# Substitutions in a nanobody directed at YdeS

The starting design was a nanobody (VHH) modelled against a patch of strands and loops on YdeS, an uncharacterized fimbrial-like protein from Escherichia coli. Nothing was measured in the laboratory: all structures and effects on binding are computed predictions.

Target sequence: ADSVIKISGRVLDYGCTVSSDSLNFTVDLQKNSARQFPTTGSTSPAVPFQITLSECSKGTTGVRVAFNGIEDAENNTLLKLDEGSNTASGLGIEILDANMRPVKLNDLHAGMQWIPLVPEQNNILPYSARLKSTQKSVNPGLVRASATFTLEFQ

Starting nanobody: AVQLQASGGGFVQPGGSLRLSCAASGFTPNVFAIGWFRQAPGKEREFVSAIFWYLDLAYYADSVKGRFTISRDNSKNTVYLQMNSLRAEDTATYYCAAMSPVAPNTEKGVDYWGQGTQVTVSS

The two are predicted to dock like this:
Amino acid sequence: ADSVIKISGRVLDYGCTVSSDSLNFTVDLQKNSARQFPTTGSTSPAVPFQITLSECSKGTTGVRVAFNGIEDAENNTLLKLDEGSNTASGLGIEILDANMRPVKLNDLHAGMQWIPLVPEQNNILPYSARLKSTQKSVNPGLVRASATFTLEFQ
Amino acid sequence: AVQLQASGGGFVQPGGSLRLSCAASGFTPNVFAIGWFRQAPGKEREFVSAIFWYLDLAYYADSVKGRFTISRDNSKNTVYLQMNSLRAEDTATYYCAAMSPVAPNTEKGVDYWGQGTQVTVSS
Repeated sequence: ADSVIKISGRVLDYGCTVSSDSLNFTVDLQKNSARQFPTTGSTSPAVPFQITLSECSKGTTGVRVAFNGIEDAENNTLLKLDEGSNTASGLGIEILDANMRPVKLNDLHAGMQWIPLVPEQNNILPYSARLKSTQKSVNPGLVRASATFTLEFQ
Repeated sequence: AVQLQASGGGFVQPGGSLRLSCAASGFTPNVFAIGWFRQAPGKEREFVSAIFWYLDLAYYADSVKGRFTISRDNSKNTVYLQMNSLRAEDTATYYCAAMSPVAPNTEKGVDYWGQGTQVTVSS
């Protein structure tokens, strides 16, 4: 089955340019079977992705990133799968930071730590995404979800 | 402070292989990348490869793609660079480096340098 997350970006203020490859892209979460999810909270392998920042102004020293999307009804840390006739059930999509820690969805920038930037260089914001079960067993089907990221610069 | 110890350099004929090791120690941030730069006599130091410590995400210079493989063993705090199909132009001093997680492919992002290890590829 085809498992993907579509990611779109928005910039809240001046600082860096988001590279065109990062503004709107799809992450292929690979093929996964229901047997990978024997208990609630089971996960698929994480698939890395990145947001590339270019042309950062000299005064820009940090960035914070919020991911927004529709939350899973049973686990609000997960993206809800898109509705459809062949959609899988008992799963959501988890976004992880560079330390493999879950990223909270729909969080306010003001509570986040700044990610320090390296001046006068392209900067890379690494993340990963994976499936995570919300029920004891999962029903197979299509896995699609969408998220938007928003950037605030320091 | 982070300490980086590179080893595994040596002399090898063209087409041969070597594996470099970089052992890391000291207090570090939870998120970083470790990689390799090289400098041939009379040339600028150039990026070779890097890997994130906690992610399976790696980068390679175009000149080494398909021939070199970077890997890590977190249980040994060590990063490896497997160098295959070596060529004369791979001759250089190889430096292990710890890099900012946001700039893992440029020396401007290097926080700590290790000592160099010499790789010589000649007939």

Residues are numbered sequentially along each chain, rather than by an antibody scheme, and all substitutions are in the binder.

All three of the binder's complementarity-determining regions (CDRs) reached the target. In CDR1, V31 rested against target loop residues A98 and N99. In CDR2, F52 met target P126, L55 lay against target A98, M100 and P126, and L57 covered target P48, while Y59 hydrogen-bonded to target Q50 and leaned on target I124. In CDR3, V102 sat among target L117, N123 and I124, forming a main-chain hydrogen bond with the last. Binder A103 touched target V118, binder P104 touched target I124, and binder T106 and K108 met target Q121, the threonine through a hydrogen bond.

1. F32Y ranked higher than the starting design and was kept. The substitution added a hydroxyl to an aromatic ring in CDR1. Neither side chain made a lasting contact with the target, so the contacts do not explain the gain.

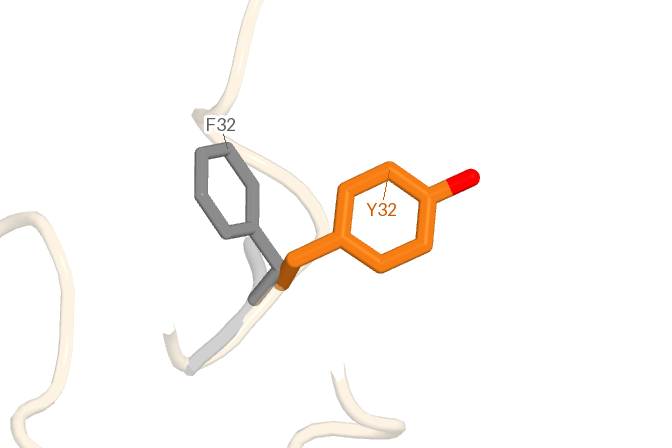
F32Y is shown with the old side chain gray and the new one orange; target residues, blue in close-ups, are too distant to appear here. In every panel, a dashed line is a polar contact in that particular model; the text follows the consensus of the predictions, so the two can differ.

2. P29D+Y54M+M99S gave a slight predicted gain and became the best design so far. In CDR2, Y54 had only grazed target A98, N99 and M100, whereas the flexible methionine settled against target M100, a reasonable nonpolar pairing. Binder positions 29 (CDR1) and 99 (CDR3) had no persistent partner before or after. Elsewhere, binder V31 gained contact with target N99, and binder K108 formed a salt bridge with target E120. No single substitution can be credited.

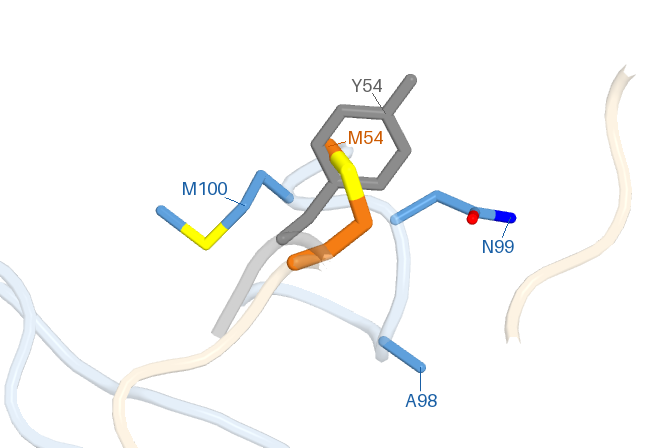
Y54M is shown beside target A98, N99 and M100.

3. V31F+P101F+A103L ranked far lower than the best design so far and was discarded. V31 in CDR1 had rested on target N99; in CDR3, P101 had brushed target I124 and P126, and A103 had met target V118. The mutant could not be placed reliably on the target. Every new side chain was larger, so crowding is a possible cause.

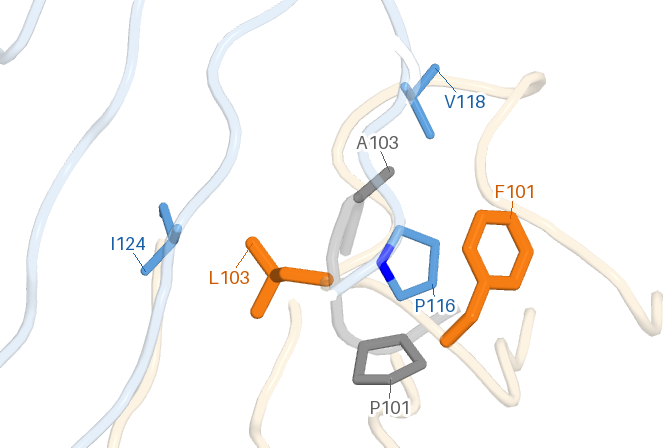
P101F and A103L appear with target P116, V118 and I124.

4. S100L+P101T+P104V, all in CDR3, outperformed mutant 2 in silico and was carried forward. Where proline had made only glancing contact, T101 lay along target loop residues P116, L117 and V118. Binder L100 just reached target P116, and V104 touched target I124 more lightly than P104 had. Binder Y32 now engaged target A98, I115 and P116, although the V31 contact and K108 salt bridge were lost. Proline restricts the backbone, so removing two may have let CDR3 fit the target loop more closely.

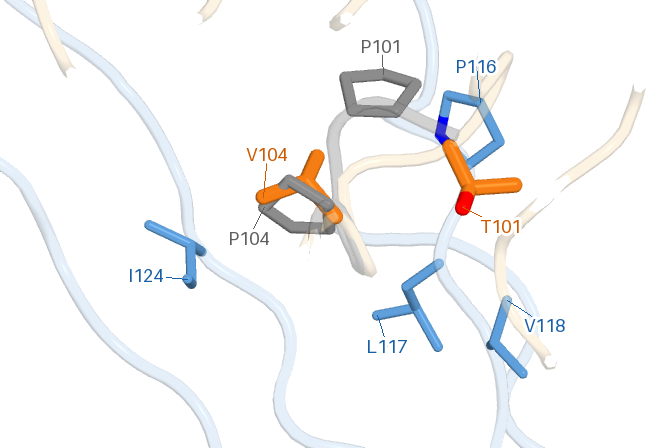
P101T and P104V are drawn with target P116, L117, V118 and I124.

5. Y32F+L57I+V104P was predicted to be very harmful and was not kept. It removed the hydroxyl from a ring lying on target A98, I115 and P116, changed the branching of a CDR2 leucine on target P48 and P126, and restored a CDR3 proline near target I124. No trustworthy pose emerged. Even modest changes of shape can evidently be costly in combination.

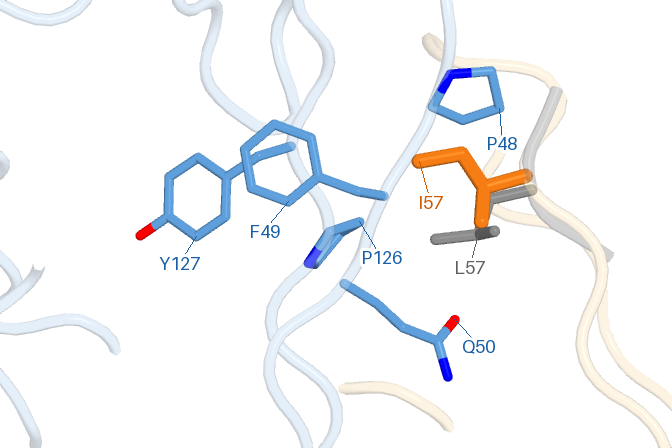
L57I is shown among target P48, F49, Q50, P126 and Y127.

6. M54S+G109M brought a large predicted loss, leaving mutant 4 in place. Binder M54 had by now come to rest on target N99, and G109 in CDR3 had skimmed target V118. Serine may have been too short to keep the first contact, or methionine may not have suited a backbone shaped around glycine. With the mutant's placement uncertain, neither idea could be checked.

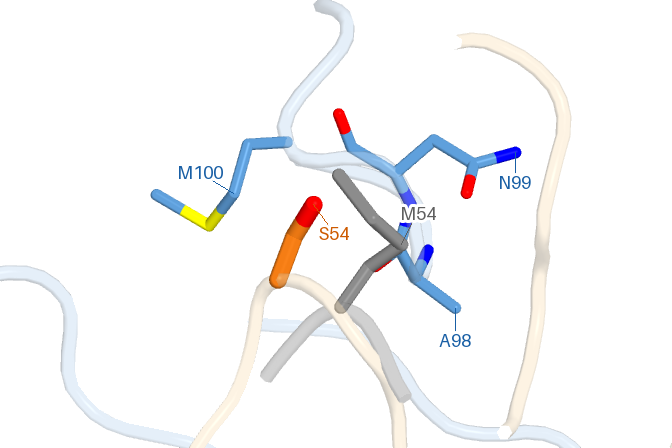
M54S appears next to target A98, N99 and M100.

7. D29S+T101P underperformed badly in silico and was rejected. Binder D29 had no regular target partner, whereas T101 had lain along target P116, L117 and V118. The new complex was too uncertain to read. Proline, which lacks both threonine's hydroxyl and its backbone NH, is the likelier cause, although earlier designs had accommodated it in a different CDR3 sequence.

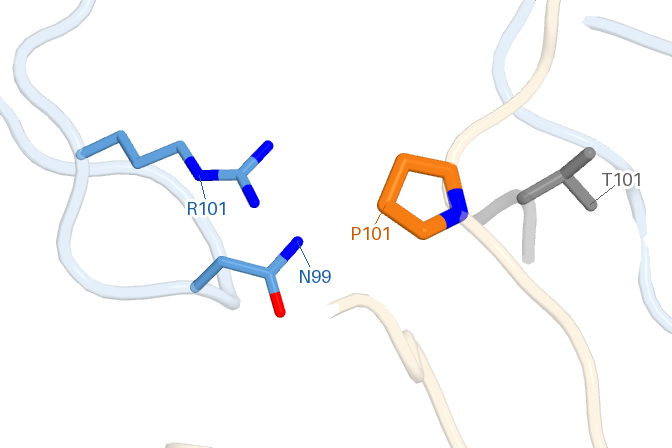
T101P is drawn with target N99 and R101.

8. D29L+Y32I+K108T was predicted to destabilize the complex severely and was set aside. Isoleucine replaced the ring that had covered target A98, I115 and P116, and threonine shortened the CDR3 side chain that had reached target Q121; binder D29 had no stable contact to lose. No dependable arrangement was found. Loss of the broad aromatic surface may have contributed.

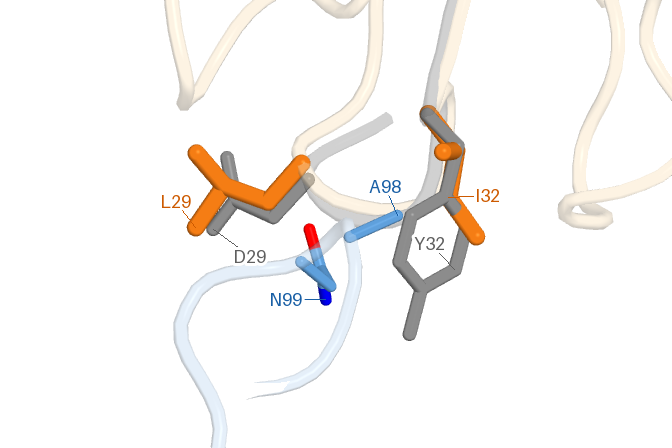
Y32I and D29L are shown with target A98 and N99.

9. Y32S+L57T+T101Y ranked far lower, and mutant 4 remained the best design so far. Small polar residues replaced binder Y32 and L57, which had covered nonpolar surface that included target I115 and P48, respectively. A bulky ring replaced the compact T101 beside target P116 to V118. The binder had no convincing placement, perhaps because it left gaps at two sites and crowded the third.

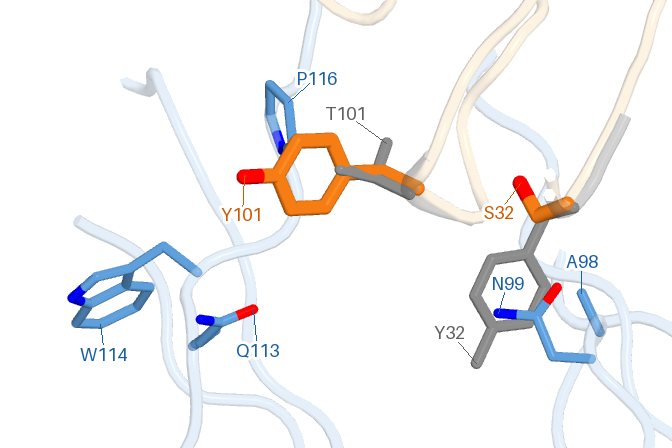
T101Y and Y32S appear with target A98, N99, Q113, W114 and P116.

10. M54V+V102T+T106N produced a large predicted loss and was dropped. Binder V102 had nestled among target I115, L117, N123, I124 and L125, its backbone hydrogen-bonded to target P116 and I124. Threonine has nearly valine's shape but would bring a hydroxyl into these largely hydrophobic surroundings. That explanation is tentative: no clear pose resulted, and the residues that had touched target N99 (M54) and hydrogen-bonded to target Q121 (T106) also changed.

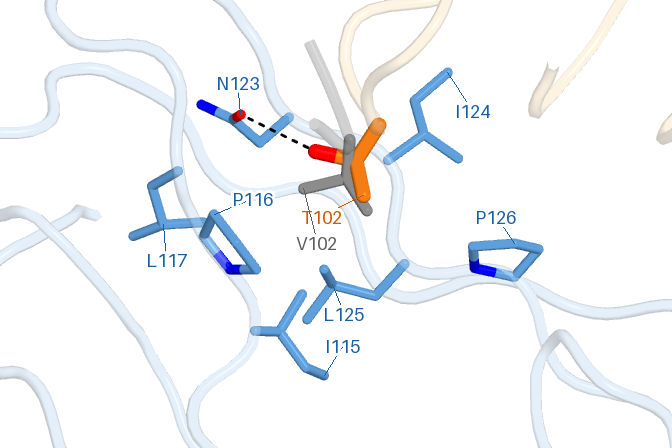
V102T is shown with target I115 to L117 and N123 to P126.

11. Y32W+M54Y was predicted to stabilize the complex and replaced mutant 4 as the best design so far. Tryptophan kept the tyrosine's contacts with target A98, I115 and P116 and extended to target P126 on a strand. Binder Y54 rested on target N99 as methionine had, while T106 lost its packing against target Q121. The larger ring at binder position 32 may have buried more nonpolar surface, but it was not tested alone.

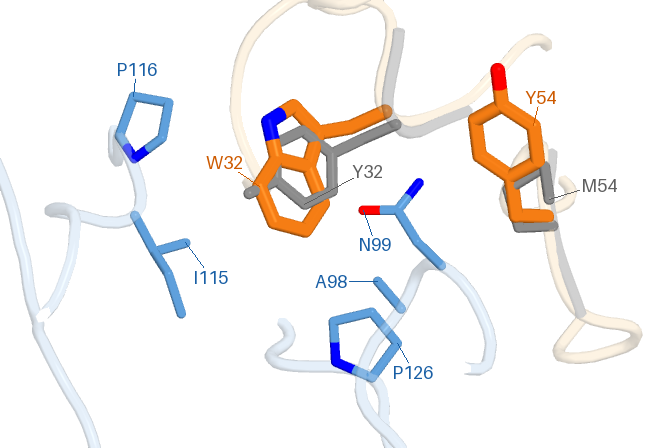
Y32W and M54Y are drawn with target A98, N99, I115, P116 and P126.

12. L100V+V102W+N105Q, in CDR3, greatly underperformed mutant 11 in silico and went no further. Binder L100 had only brushed target P116, and N105 had skirted target N122 and I124. V102, by contrast, had been closely surrounded and paired with the target backbone. Tryptophan was probably too large for that site, though the mutant yielded no credible pose to confirm it.

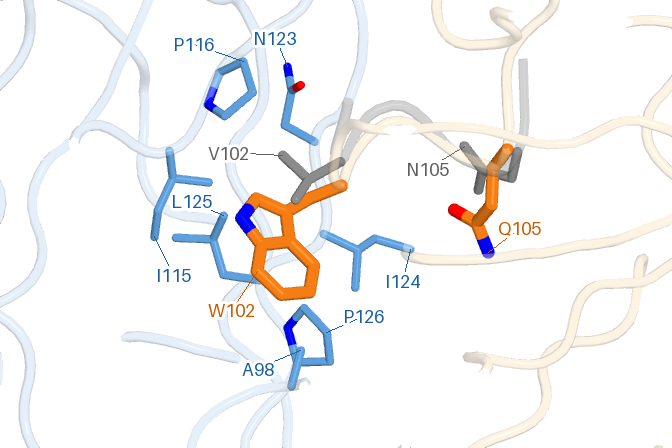
V102W and N105Q appear with target A98, I115, P116 and N123 to P126.

13. W32Y+Y54M+L55I ranked higher than mutant 11 and was adopted. The first two substitutions restored the residues of mutant 4, so the advance over that earlier design belonged to L55I. In CDR2, leucine had touched target A98 and P126; isoleucine also reached target M100 and Y127. Its branch nearer the backbone seems to have suited this junction of loop and strand. Binder Y32 met target A98 and P116, covering less than tryptophan had, and M54 stayed on target N99.

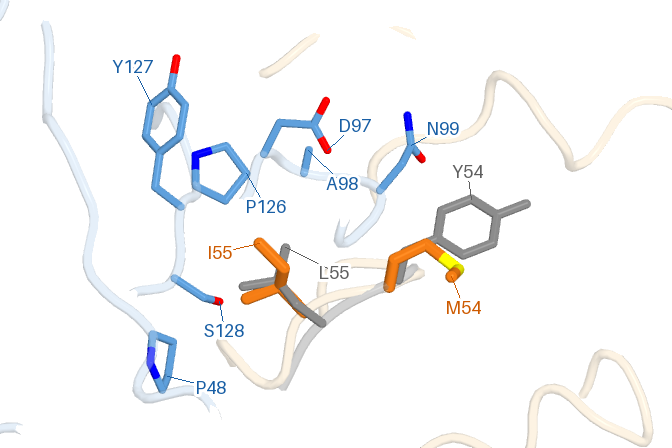
L55I and Y54M are shown with target P48, D97 to N99 and P126 to S128.

14. M54R+D56G+E107A was predicted to be strongly harmful and was not retained. Arginine kept the contact with target N99 and added a hydrogen bond to it. Glycine gave up the faint contact of D56 with target P48, and binder position 107 in CDR3 remained unengaged. Despite some new contacts elsewhere, binder I55 left target A98, and Y59 lost both its hydrogen bond and its packing with target Q50. A shift in CDR2 may have outweighed the added bond.

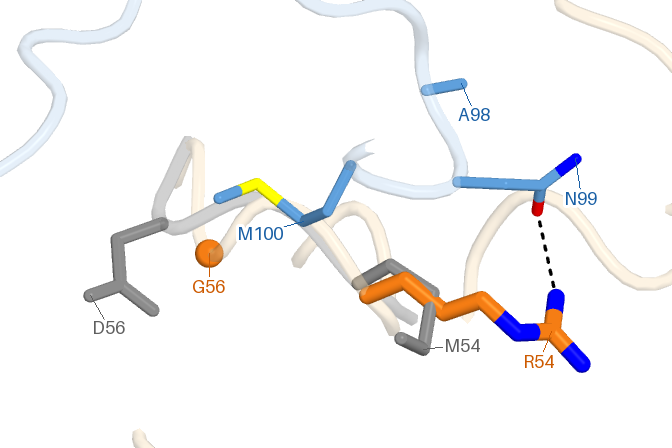
M54R and D56G are drawn beside target A98, N99 and M100.

15. With Y32F+I55M+T101P came a large predicted loss, so mutant 13 stood. Each CDR had a contact residue altered: Y32 had lain on target A98 and P116, I55 between the target's loop and strand, and T101 along target P116 to V118. The mutant's position could not be established. Y32F and T101P had each appeared in an earlier heavy loss, which casts suspicion on both without isolating either.

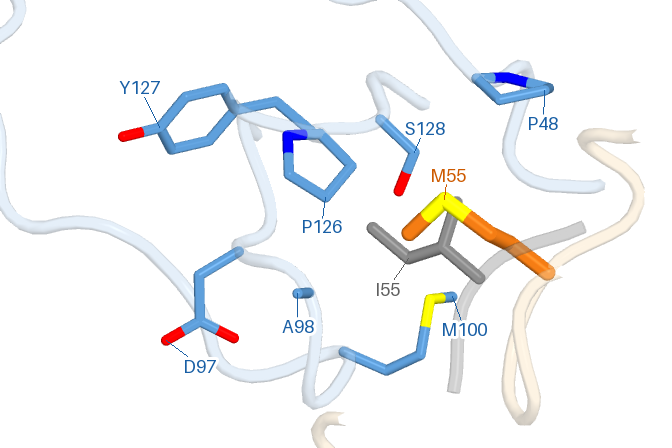
I55M appears among target P48, D97, A98, M100 and P126 to S128.

16. M54Y+D56G ranked lower than mutant 13 and was discarded. Tyrosine preserved the contact with target N99, while glycine again lost the light touch on target P48. Binder D29 gained a backbone hydrogen bond to target N99 and a salt bridge with target R101, but I55 exchanged target A98 for S128, and L57 left target P126. Since Y54 had been part of a gain in mutant 11, the likelier liability was glycine, which may have loosened CDR2.

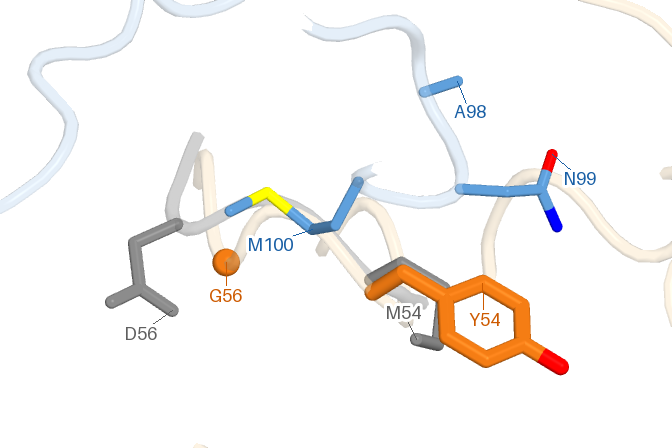
M54Y and D56G are shown near target A98, N99 and M100.

17. M54Y+D56G+T101G underperformed mutant 13 by a wide margin in silico and was rejected. It differed from mutant 16 only by T101G, yet no longer had a well-defined pose. In this background, then, the threonine mattered. Glycine presumably removed the packing against target P116, L117 and V118 and made CDR3 more flexible.

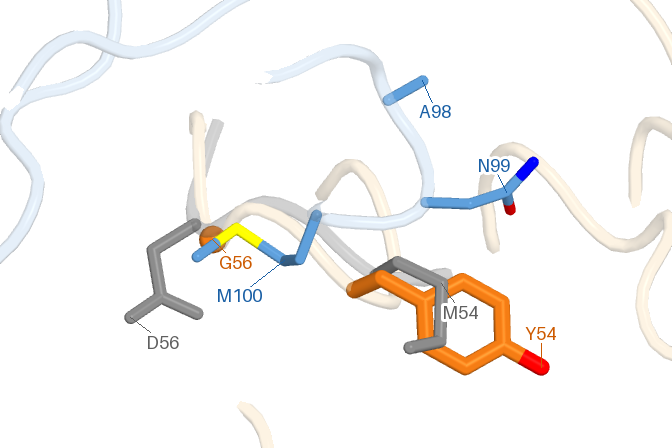
M54Y and D56G appear alongside target A98, N99 and M100.

18. A33L+V110Y was predicted to be helpful and became the best design so far. Neither binder position, 33 in CDR1 or 110 in CDR3, held a consistent target contact before or after. Binder V102 and V104 gained packing against target I124, while V102 left target L125, T106 lost its hydrogen bond to target Q121, and K108 lost contact with that glutamine. These exchanges do not clearly explain the gain; the larger side chains may have supported the binder's own loops.

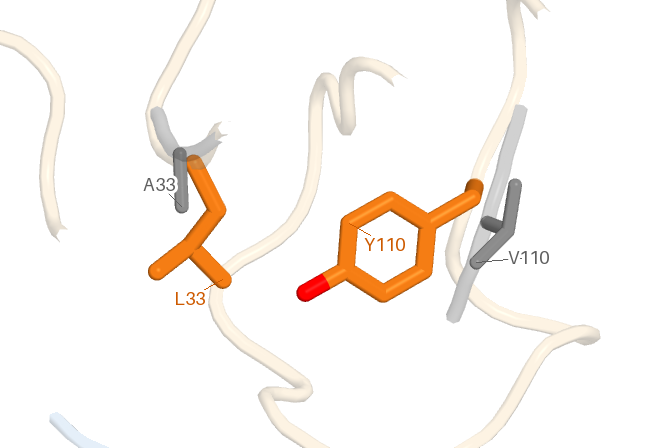
A33L and V110Y are shown, with no target residue near enough to be drawn.

19. Y32F+F52H+T101S was predicted to destabilize the complex greatly and was not kept. Binder F32 retained target I115 but lost target A98 and P116. In CDR2, the more polar H52 held target P126 but lost target I124, and in CDR3, S101 kept target P116 and L117 but lost target V118. Binder Y59 also parted from target Q50, and I55 moved off target A98. Trimming all three side chains probably left the nonpolar surface less well covered.

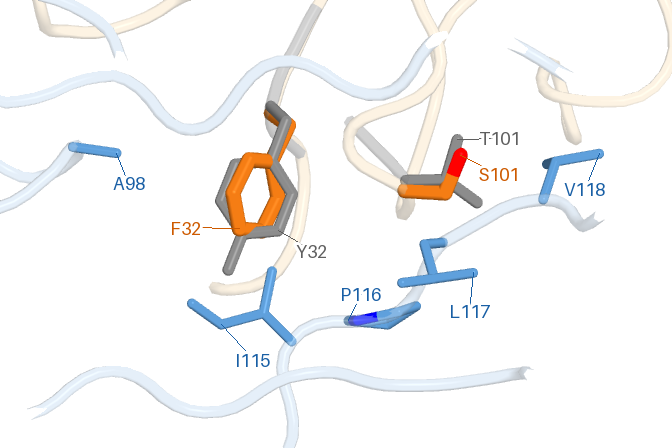
T101S and Y32F are drawn with target A98 and I115 to V118.

The best design overall was mutant 18, which ranked far higher than the start and had a confidently predicted interface. It carried P29D+F32Y+A33L+Y54M+L55I+M99S+S100L+P101T+P104V+V110Y.

Final nanobody: AVQLQASGGGFVQPGGSLRLSCAASGFTDNVYLIGWFRQAPGKEREFVSAIFWMIDLAYYADSVKGRFTISRDNSKNTVYLQMNSLRAEDTATYYCAASLTVAVNTEKGYDYWGQGTQVTVSS

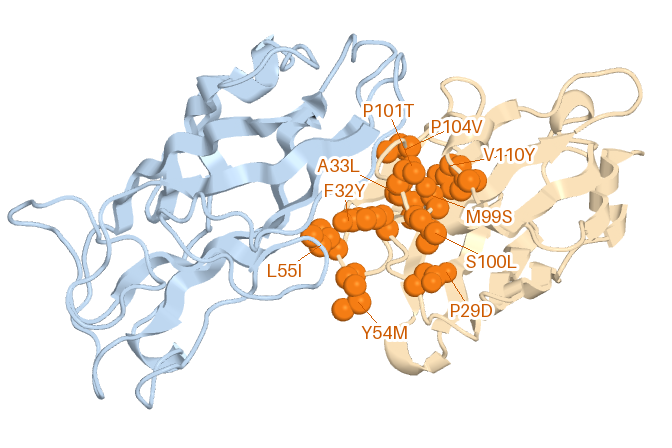
The final complex is shown with the target pale blue, the binder pale orange and the side chains that differ from the start as orange spheres.

The predictions favor a binder that closely covers the largely nonpolar surface around target A98, I115 to V118 and I124 to Y127. In CDR3, they favor a compact threonine at 101 along the target loop and a valine at 102, whose backbone pairs with target P116 and I124. Small residues follow, with A103 on target V118, V104 on target I124 and T106 on target Q121. In CDR1, position 32 appears to want tyrosine or tryptophan. In CDR2, isoleucine is preferred to leucine at 55, flanked by nonpolar F52 and L57 on the target's strands and by Y59 hydrogen-bonded to target Q50. Binder position 54 accepts methionine or tyrosine against target N99, and the pair L33 and Y110 is favored without sustained target contact.

The same predictions argue against a bulky or polar residue at binder position 102; glycine, serine, tyrosine or a return to proline at 101; anything smaller than tyrosine at 32; and glycine at 56. Most of these warnings rest on combined substitutions and are correspondingly tentative. A new hydrogen bond or salt bridge was not enough to produce a predicted gain when the packing of CDR2 was disturbed.